Designing a minibinder against a Paenibacillus immunity protein domain

The target was the colicin D immunity protein domain-containing protein from Paenibacillus.

Target sequence: MIEIITKVETLFEAAILASNKADAKPFLSEIRSLEVSLNLTPYLRIVFNEFLAYAENASGQVKEKEHWKAAAEQSLYKLTSGLR

Starting binder sequence: SSEVLEAILEFLKEQYDYIKEEKERYEEEEGEGEGEYTEDEYSEIIARLAIAIATVEVILEILKNQ

Here is the predicted structure of the unmutated complex.
Amino acid sequence: MIEIITKVETLFEAAILASNKADAKPFLSEIRSLEVSLNLTPYLRIVFNEFLAYAENASGQVKEKEHWKAAAEQSLYKLTSGLR
Amino acid sequence: SSEVLEAILEFLKEQYDYIKEEKERYEEEEGEGEGEYTEDEYSEIIARLAIAIATVEVILEILKNQ
């Protein structure tokens, strides 16, 4: 469980640092593929999708990058807190 | 009922696809097209639709397991 969470966090950072949305897409797709490994409750599955939506919005060169990054980080915190 | 929720889900997915296509046209035209929203507004709408879709999908799964 902790190893999967760490991988999600690492992939999220890589997606944020990617130069454009196309380069971010493989990282976001890999995060999506880890969903099954997290055995999410119904609530946490909604939080997971919220996280991914915000992470995609934050990826690449976007005007409100810090807004979307902060929203993604908050959703990730909710997710990781719910998994403990 | 589940029939109503499935209709809502279909509608949300149609809106999601429409707004994503609209955003792509807006970006390709560098804001010269008939886009109704700013980049920030497109991003917000897309995120809200993604969350709504996930929520309805979860509710439908809960109902199917009763």

All structures and all changes in binding described here were computed, not measured.

1. The first mutant carried the binder mutations E32K, V58T and E61D, and ranked about level with the starting design. Val58 had rested against target Pro42, Arg45 and Ile46; threonine kept Pro42, lost Ile46 and hydrogen-bonded to Arg45, perhaps an even trade. The shorter Asp61 preserved the salt bridge to target Arg45, while loop position 32 made no lasting contact. The starting design was retained.

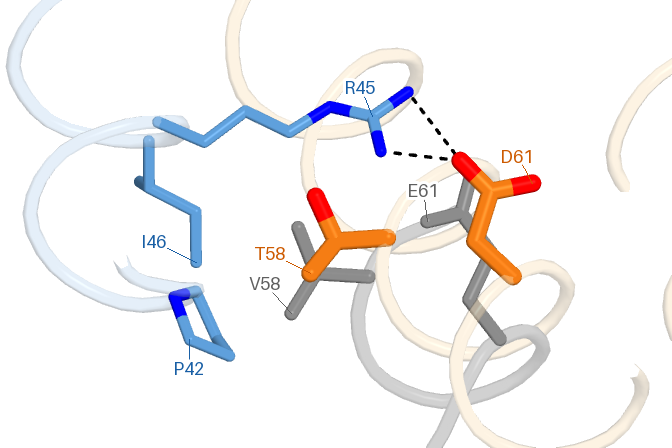
V58T and E61D beside target Pro42, Arg45 and Ile46, with old side chains gray, new ones orange and target residues blue. Throughout, dashed lines are the polar contacts of just the one model drawn; the discussion ignores those that don't recur across predictions.

2. V58Y alone was predicted to weaken binding greatly and was dropped. The model could not place this mutant reliably, so its contacts were unknown. A tyrosine ring was probably too large for the space valine had occupied against target Pro42, Arg45 and Ile46.

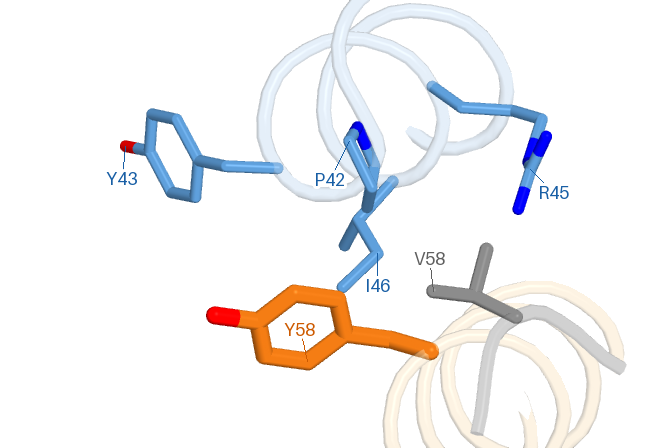
V58Y with target Pro42, Tyr43, Arg45 and Ile46.

3. E61Y came out far behind in the prediction. Binder Glu61 had formed a salt bridge with target Arg45, which neutral tyrosine could not reproduce. No dependable complex emerged, but lost charge or added bulk was a plausible cause.

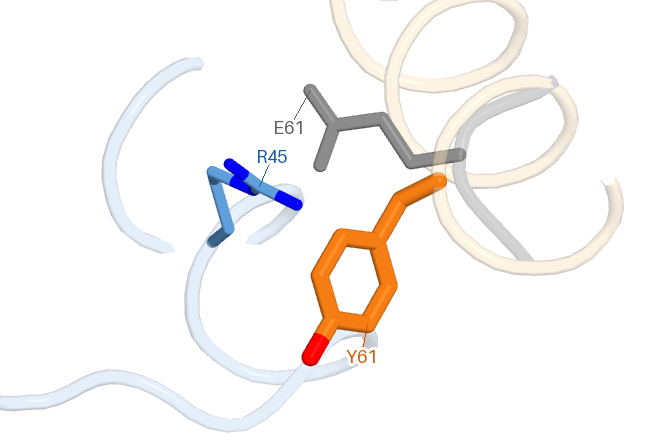
E61Y next to target Arg45.

4. With S43T, T55W and E61Q, the binder ranked far worse. Its Ser43 had made a backbone hydrogen bond with target Asn57, Thr55 had touched target Ile46, and Glu61 had paired with target Arg45. The new arrangement was uncertain, and the bulky tryptophan and the missing charge were both suspects.

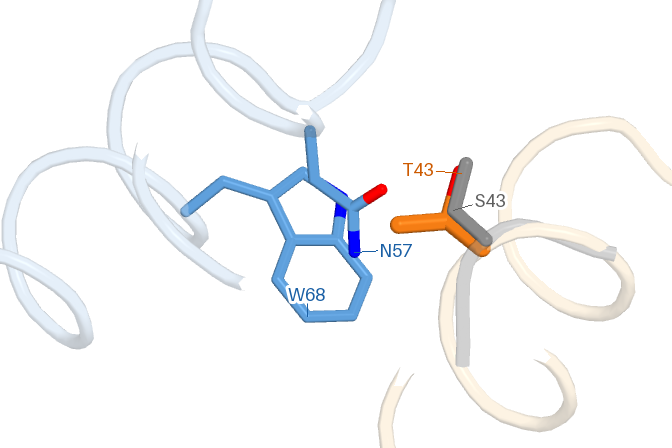
S43T laid onto the earlier design's pose, with target Asn57 and Trp68.

5. S43F made the design less likely to bind, by the model, and left its placement unresolved. The small serine had fitted against target Asn57 and Trp68, where a phenyl ring may have lacked room.

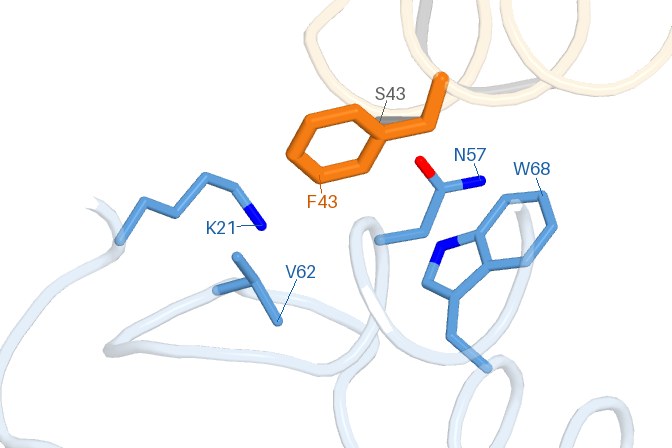
S43F among target Lys21, Asn57, Val62 and Trp68.

6. The combination of K20T, I51L and E61K ranked far worse, with no trustworthy structure of the complex. It removed the salt-bridge partners of target Glu56 and Arg45 and reshaped the side chain that had met target Glu50 and Tyr54. Lysine at position 61 might also have repelled the arginine, though no single mutation could be blamed.

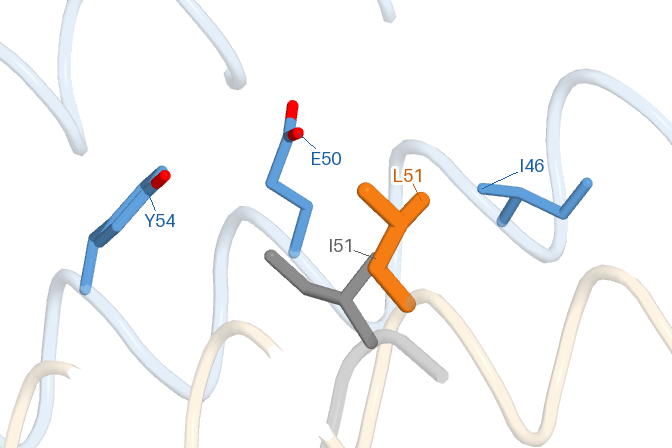
I51L with target Ile46, Glu50 and Tyr54.

7. E39Q, D40M and A54I together came out behind in the prediction. Binder position 39 only grazed the target before and after. Met40 removed a negative charge near target Glu64 and also reached His67 and Trp68. Ile54 added target Arg45 and Ile46 to alanine's contact with Asn49. These broader contacts did not explain the setback, and the starting design remained the best so far.

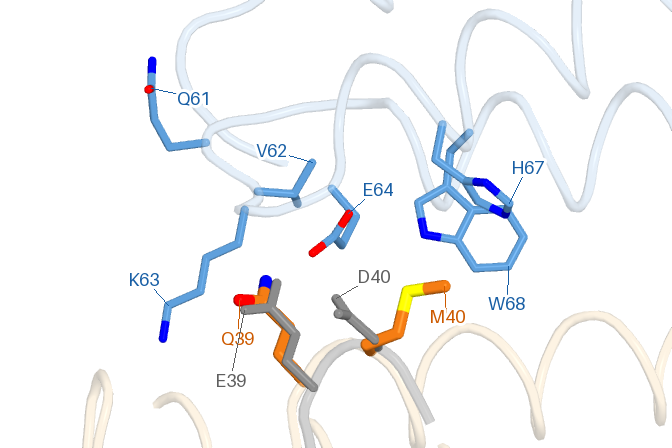
D40M and E39Q near target Val62, Lys63, Glu64, His67 and Trp68.

8. A large loss of binding was predicted for E39W, T55I and V58Q, and the model found no convincing way to dock the mutant. Binder Glu39 had been peripheral, whereas Thr55 and Val58 had both touched target Ile46. A longer, polar glutamine may have suited that nonpolar surface poorly, but it was not tested alone.

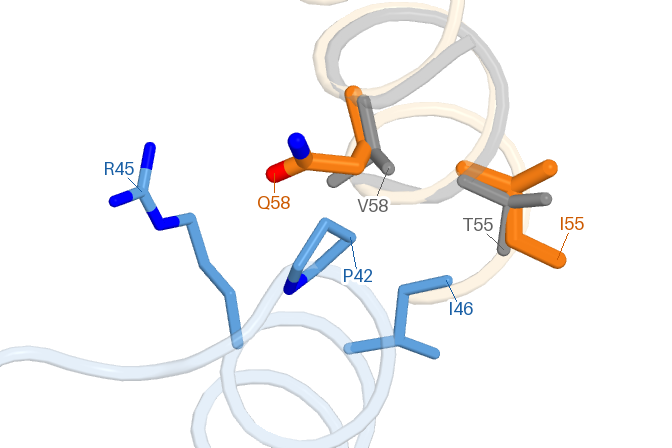
V58Q and T55I with target Pro42, Arg45 and Ile46.

9. D40F was predicted to strengthen binding, and this mutant became the best design so far. Binder Asp40 had held a negative charge close to target Glu64. Phenylalanine lay against that residue and against target His67 and Trp68 as well, so it probably both relieved repulsion and added packing between rings. Methionine had reached the same residues in mutant 7, where the accompanying mutations obscured its effect.

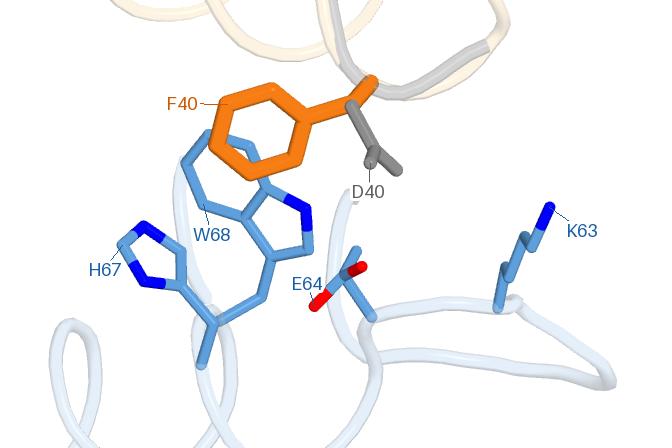
D40F beside target Lys63, Glu64, His67 and Trp68.

10. Adding T55I left the ranking essentially unchanged, so it was not kept. Threonine and isoleucine both leaned on target Ile46, suggesting that the hydroxyl was dispensable and that a somewhat larger branched side chain offered little more.

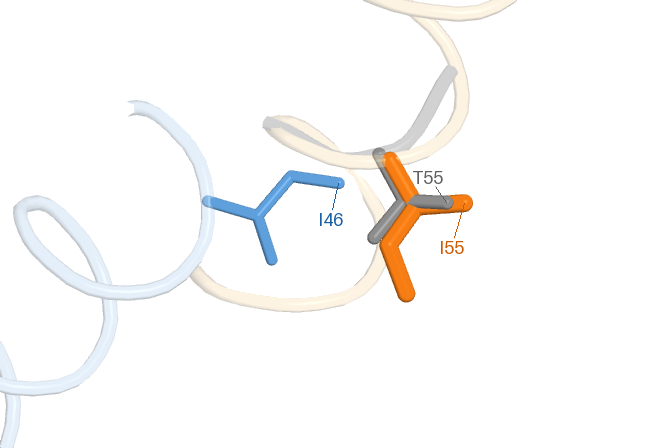
T55I next to target Ile46.

11. The mutant with E44D, A47L and E57D fell far behind in the prediction and could not be positioned with confidence. Binder Glu44 had lain against target Trp68 and Ala47 against target Tyr54, while Glu57 had no regular partner. Leucine may have crowded a close approach, or the shorter Asp44 may have lost its packing.

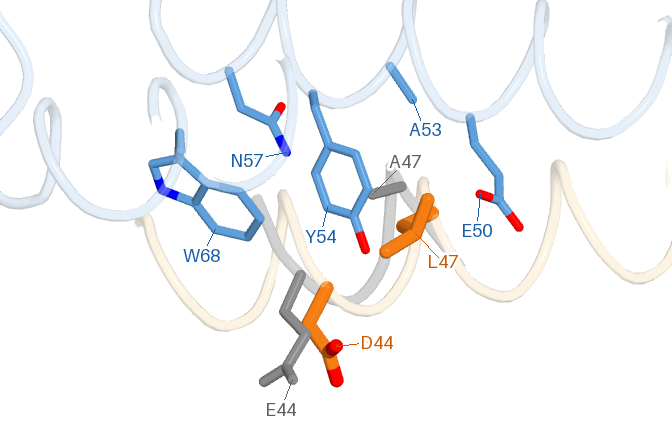
A47L and E44D with target Glu50, Ala53, Tyr54, Asn57 and Trp68.

12. Y26L, A50I and T55V ranked better, and all were carried forward with D40F. Binder Ala50 had only brushed target Ala53, whereas isoleucine settled against both Asn49 and Ala53. Val55 kept the contact with target Ile46, and position 26 stayed out of the interface. Elsewhere, binder Ala54 gained target Ile46 and Val58 lost target Arg45. Filling space at position 50 was a plausible reason for the gain, but no mutant isolated it.

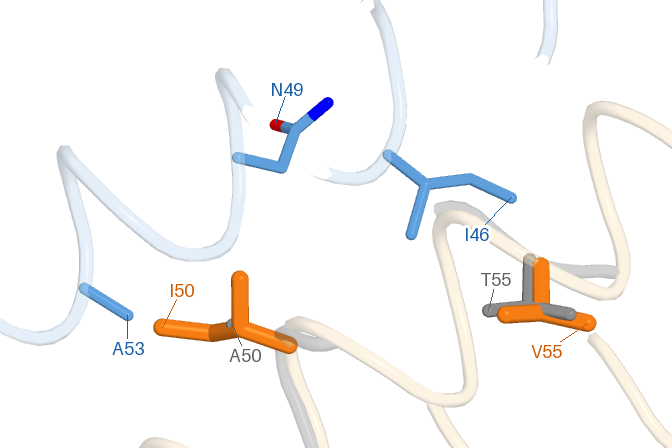
A50I and T55V with target Ile46, Asn49 and Ala53.

13. By the model, I51E was far less likely to bind than the best design so far. Isoleucine had rested against target Glu50. Although the mutant's placement was unreliable, glutamate would presumably have sacrificed nonpolar packing and brought like charges together.

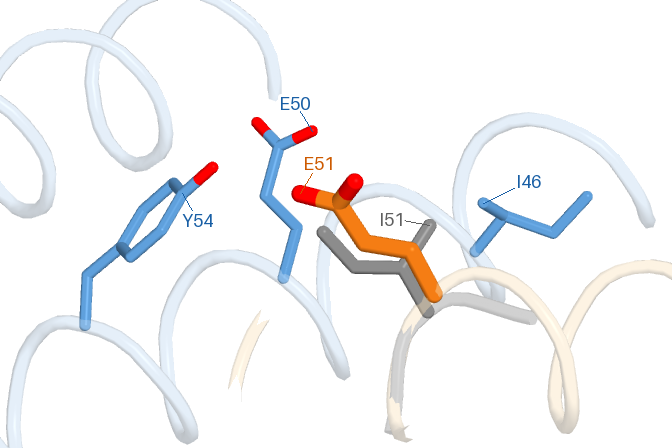
I51E laid onto the earlier design's pose, with target Ile46, Glu50 and Tyr54.

14. On its own, E32K made no appreciable difference to predicted binding and was set aside. Neither side chain at this binder loop position engaged the target consistently, which probably explained why reversing the charge mattered so little.

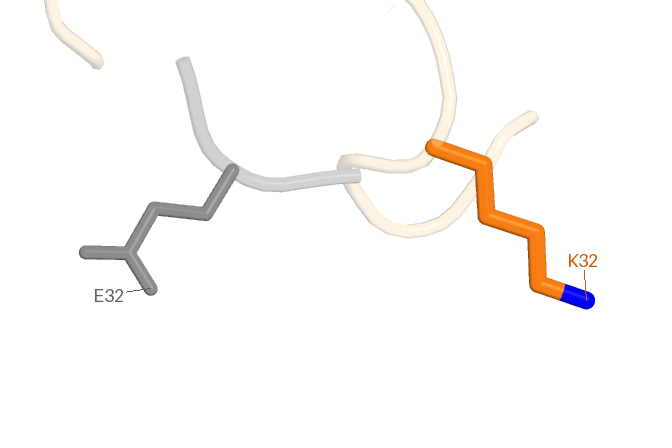
E32K, with the old binder laid onto the new pose and no target residue close enough to draw.

15. I19K, L60I and E61D came out ahead in the prediction and joined the best design so far. Binder positions 19 and 60 had no persistent target contact before or after. Asp61 maintained the salt bridge with target Arg45, and binder Val58 regained its contact with that arginine. A subtle adjustment of the helices was possible, but the contacts did not reveal which mutation helped.

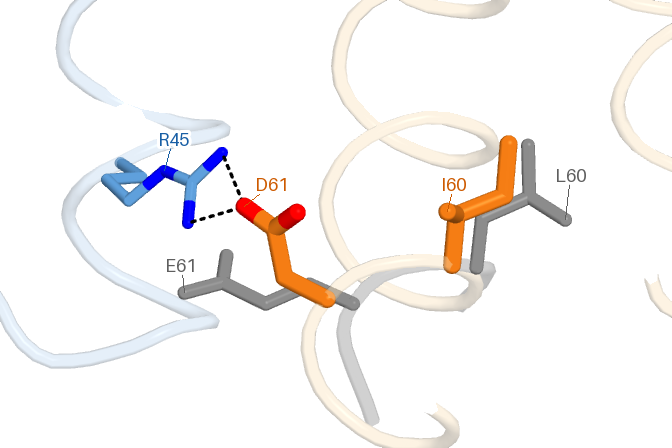
E61D and L60I with target Arg45.

16. With E10D, E29Q and E30G, the ranking held about steady, and the mutations were not adopted. None of these positions made sustained contact with the target. The salt bridge between binder Lys20 and target Glu56 disappeared, hinting that it was not essential.

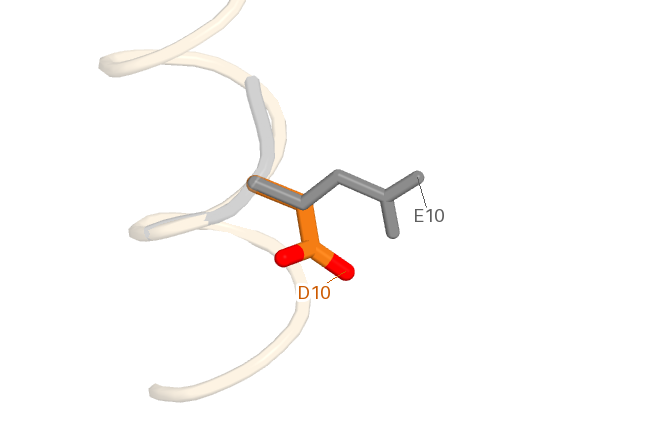
E10D, with no target residue close enough to draw.

17. S43D, V58Y and I62M were predicted to weaken binding sharply and were discarded. Binder Asp43 kept the backbone hydrogen bond with target Asn57 and pressed against Asn57 and Trp68. Tyr58 touched target Pro42 and Ile46 but lost Arg45, and Met62 gave up isoleucine's faint contact with target Pro42. The tyrosine was the leading suspect, since it had been costly alone in mutant 2.

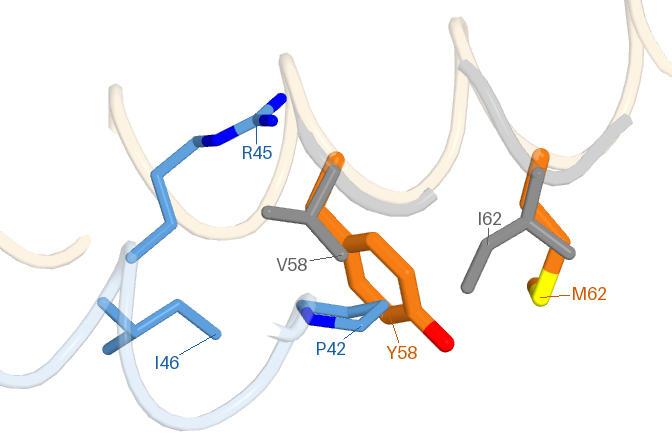
V58Y and I62M with target Pro42, Arg45 and Ile46.

18. The mutant combining E44H, A47V and A54F ranked far worse and yielded no credible bound arrangement. Binder Glu44 had met target Trp68, Ala47 target Tyr54, and Ala54 target Ile46 and Asn49. Enlarging both alanines may have held the helix away from the target, though the histidine could also have contributed.

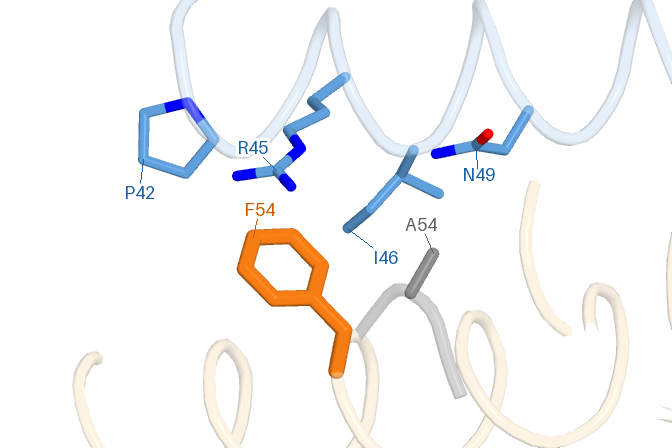
A54F among target Pro42, Arg45, Ile46 and Asn49.

The best design overall was mutant 15, carrying I19K, Y26L, D40F, A50I, T55V, L60I and E61D. It ranked far better than the start, and its interface was predicted with confidence.

Final binder sequence: SSEVLEAILEFLKEQYDYKKEEKERLEEEEGEGEGEYTEFEYSEIIARLIIAIAVVEVIIDILKNQ

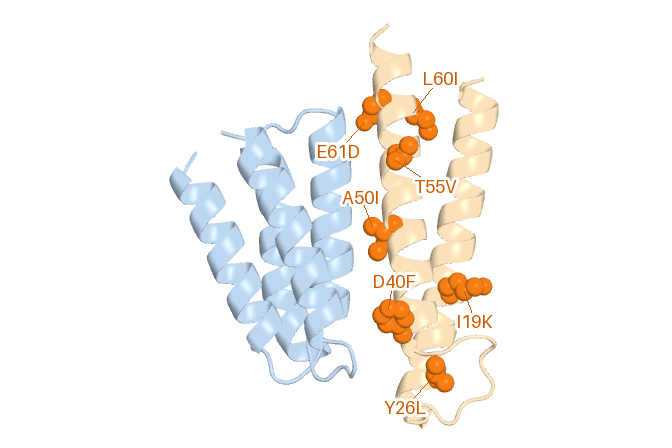
The whole final complex, with the target pale blue, the binder pale orange and side chains that differ from the start as orange spheres.

The predictions favored a binder whose second helix carried most of the interface. At one end, they preferred phenylalanine to aspartate at position 40, against target Glu64, His67 and Trp68, the only gain traced to a single mutation. At the other, they favored an acidic residue at position 61, either glutamate or aspartate, opposite target Arg45.

Between those ends, the preferred helix mixed small and branched side chains. The small ones were Ser43 at target Asn57, Ala47 at target Tyr54, and Ala54 at target Ile46 and Asn49. The branched, nonpolar ones were Ile50 at target Asn49 and Ala53, Ile51 at target Glu50, Val55 at target Ile46, and Val58 at target Pro42, Arg45 and Ile46. Binder Glu44 added packing against target Trp68.

The clearest things to avoid, by the model, were aromatic rings at binder positions 43, 58 and 61 and a negative charge at 51. Enlarging Ala47 or Ala54 also looked unfavorable, although that evidence came only from combined mutations.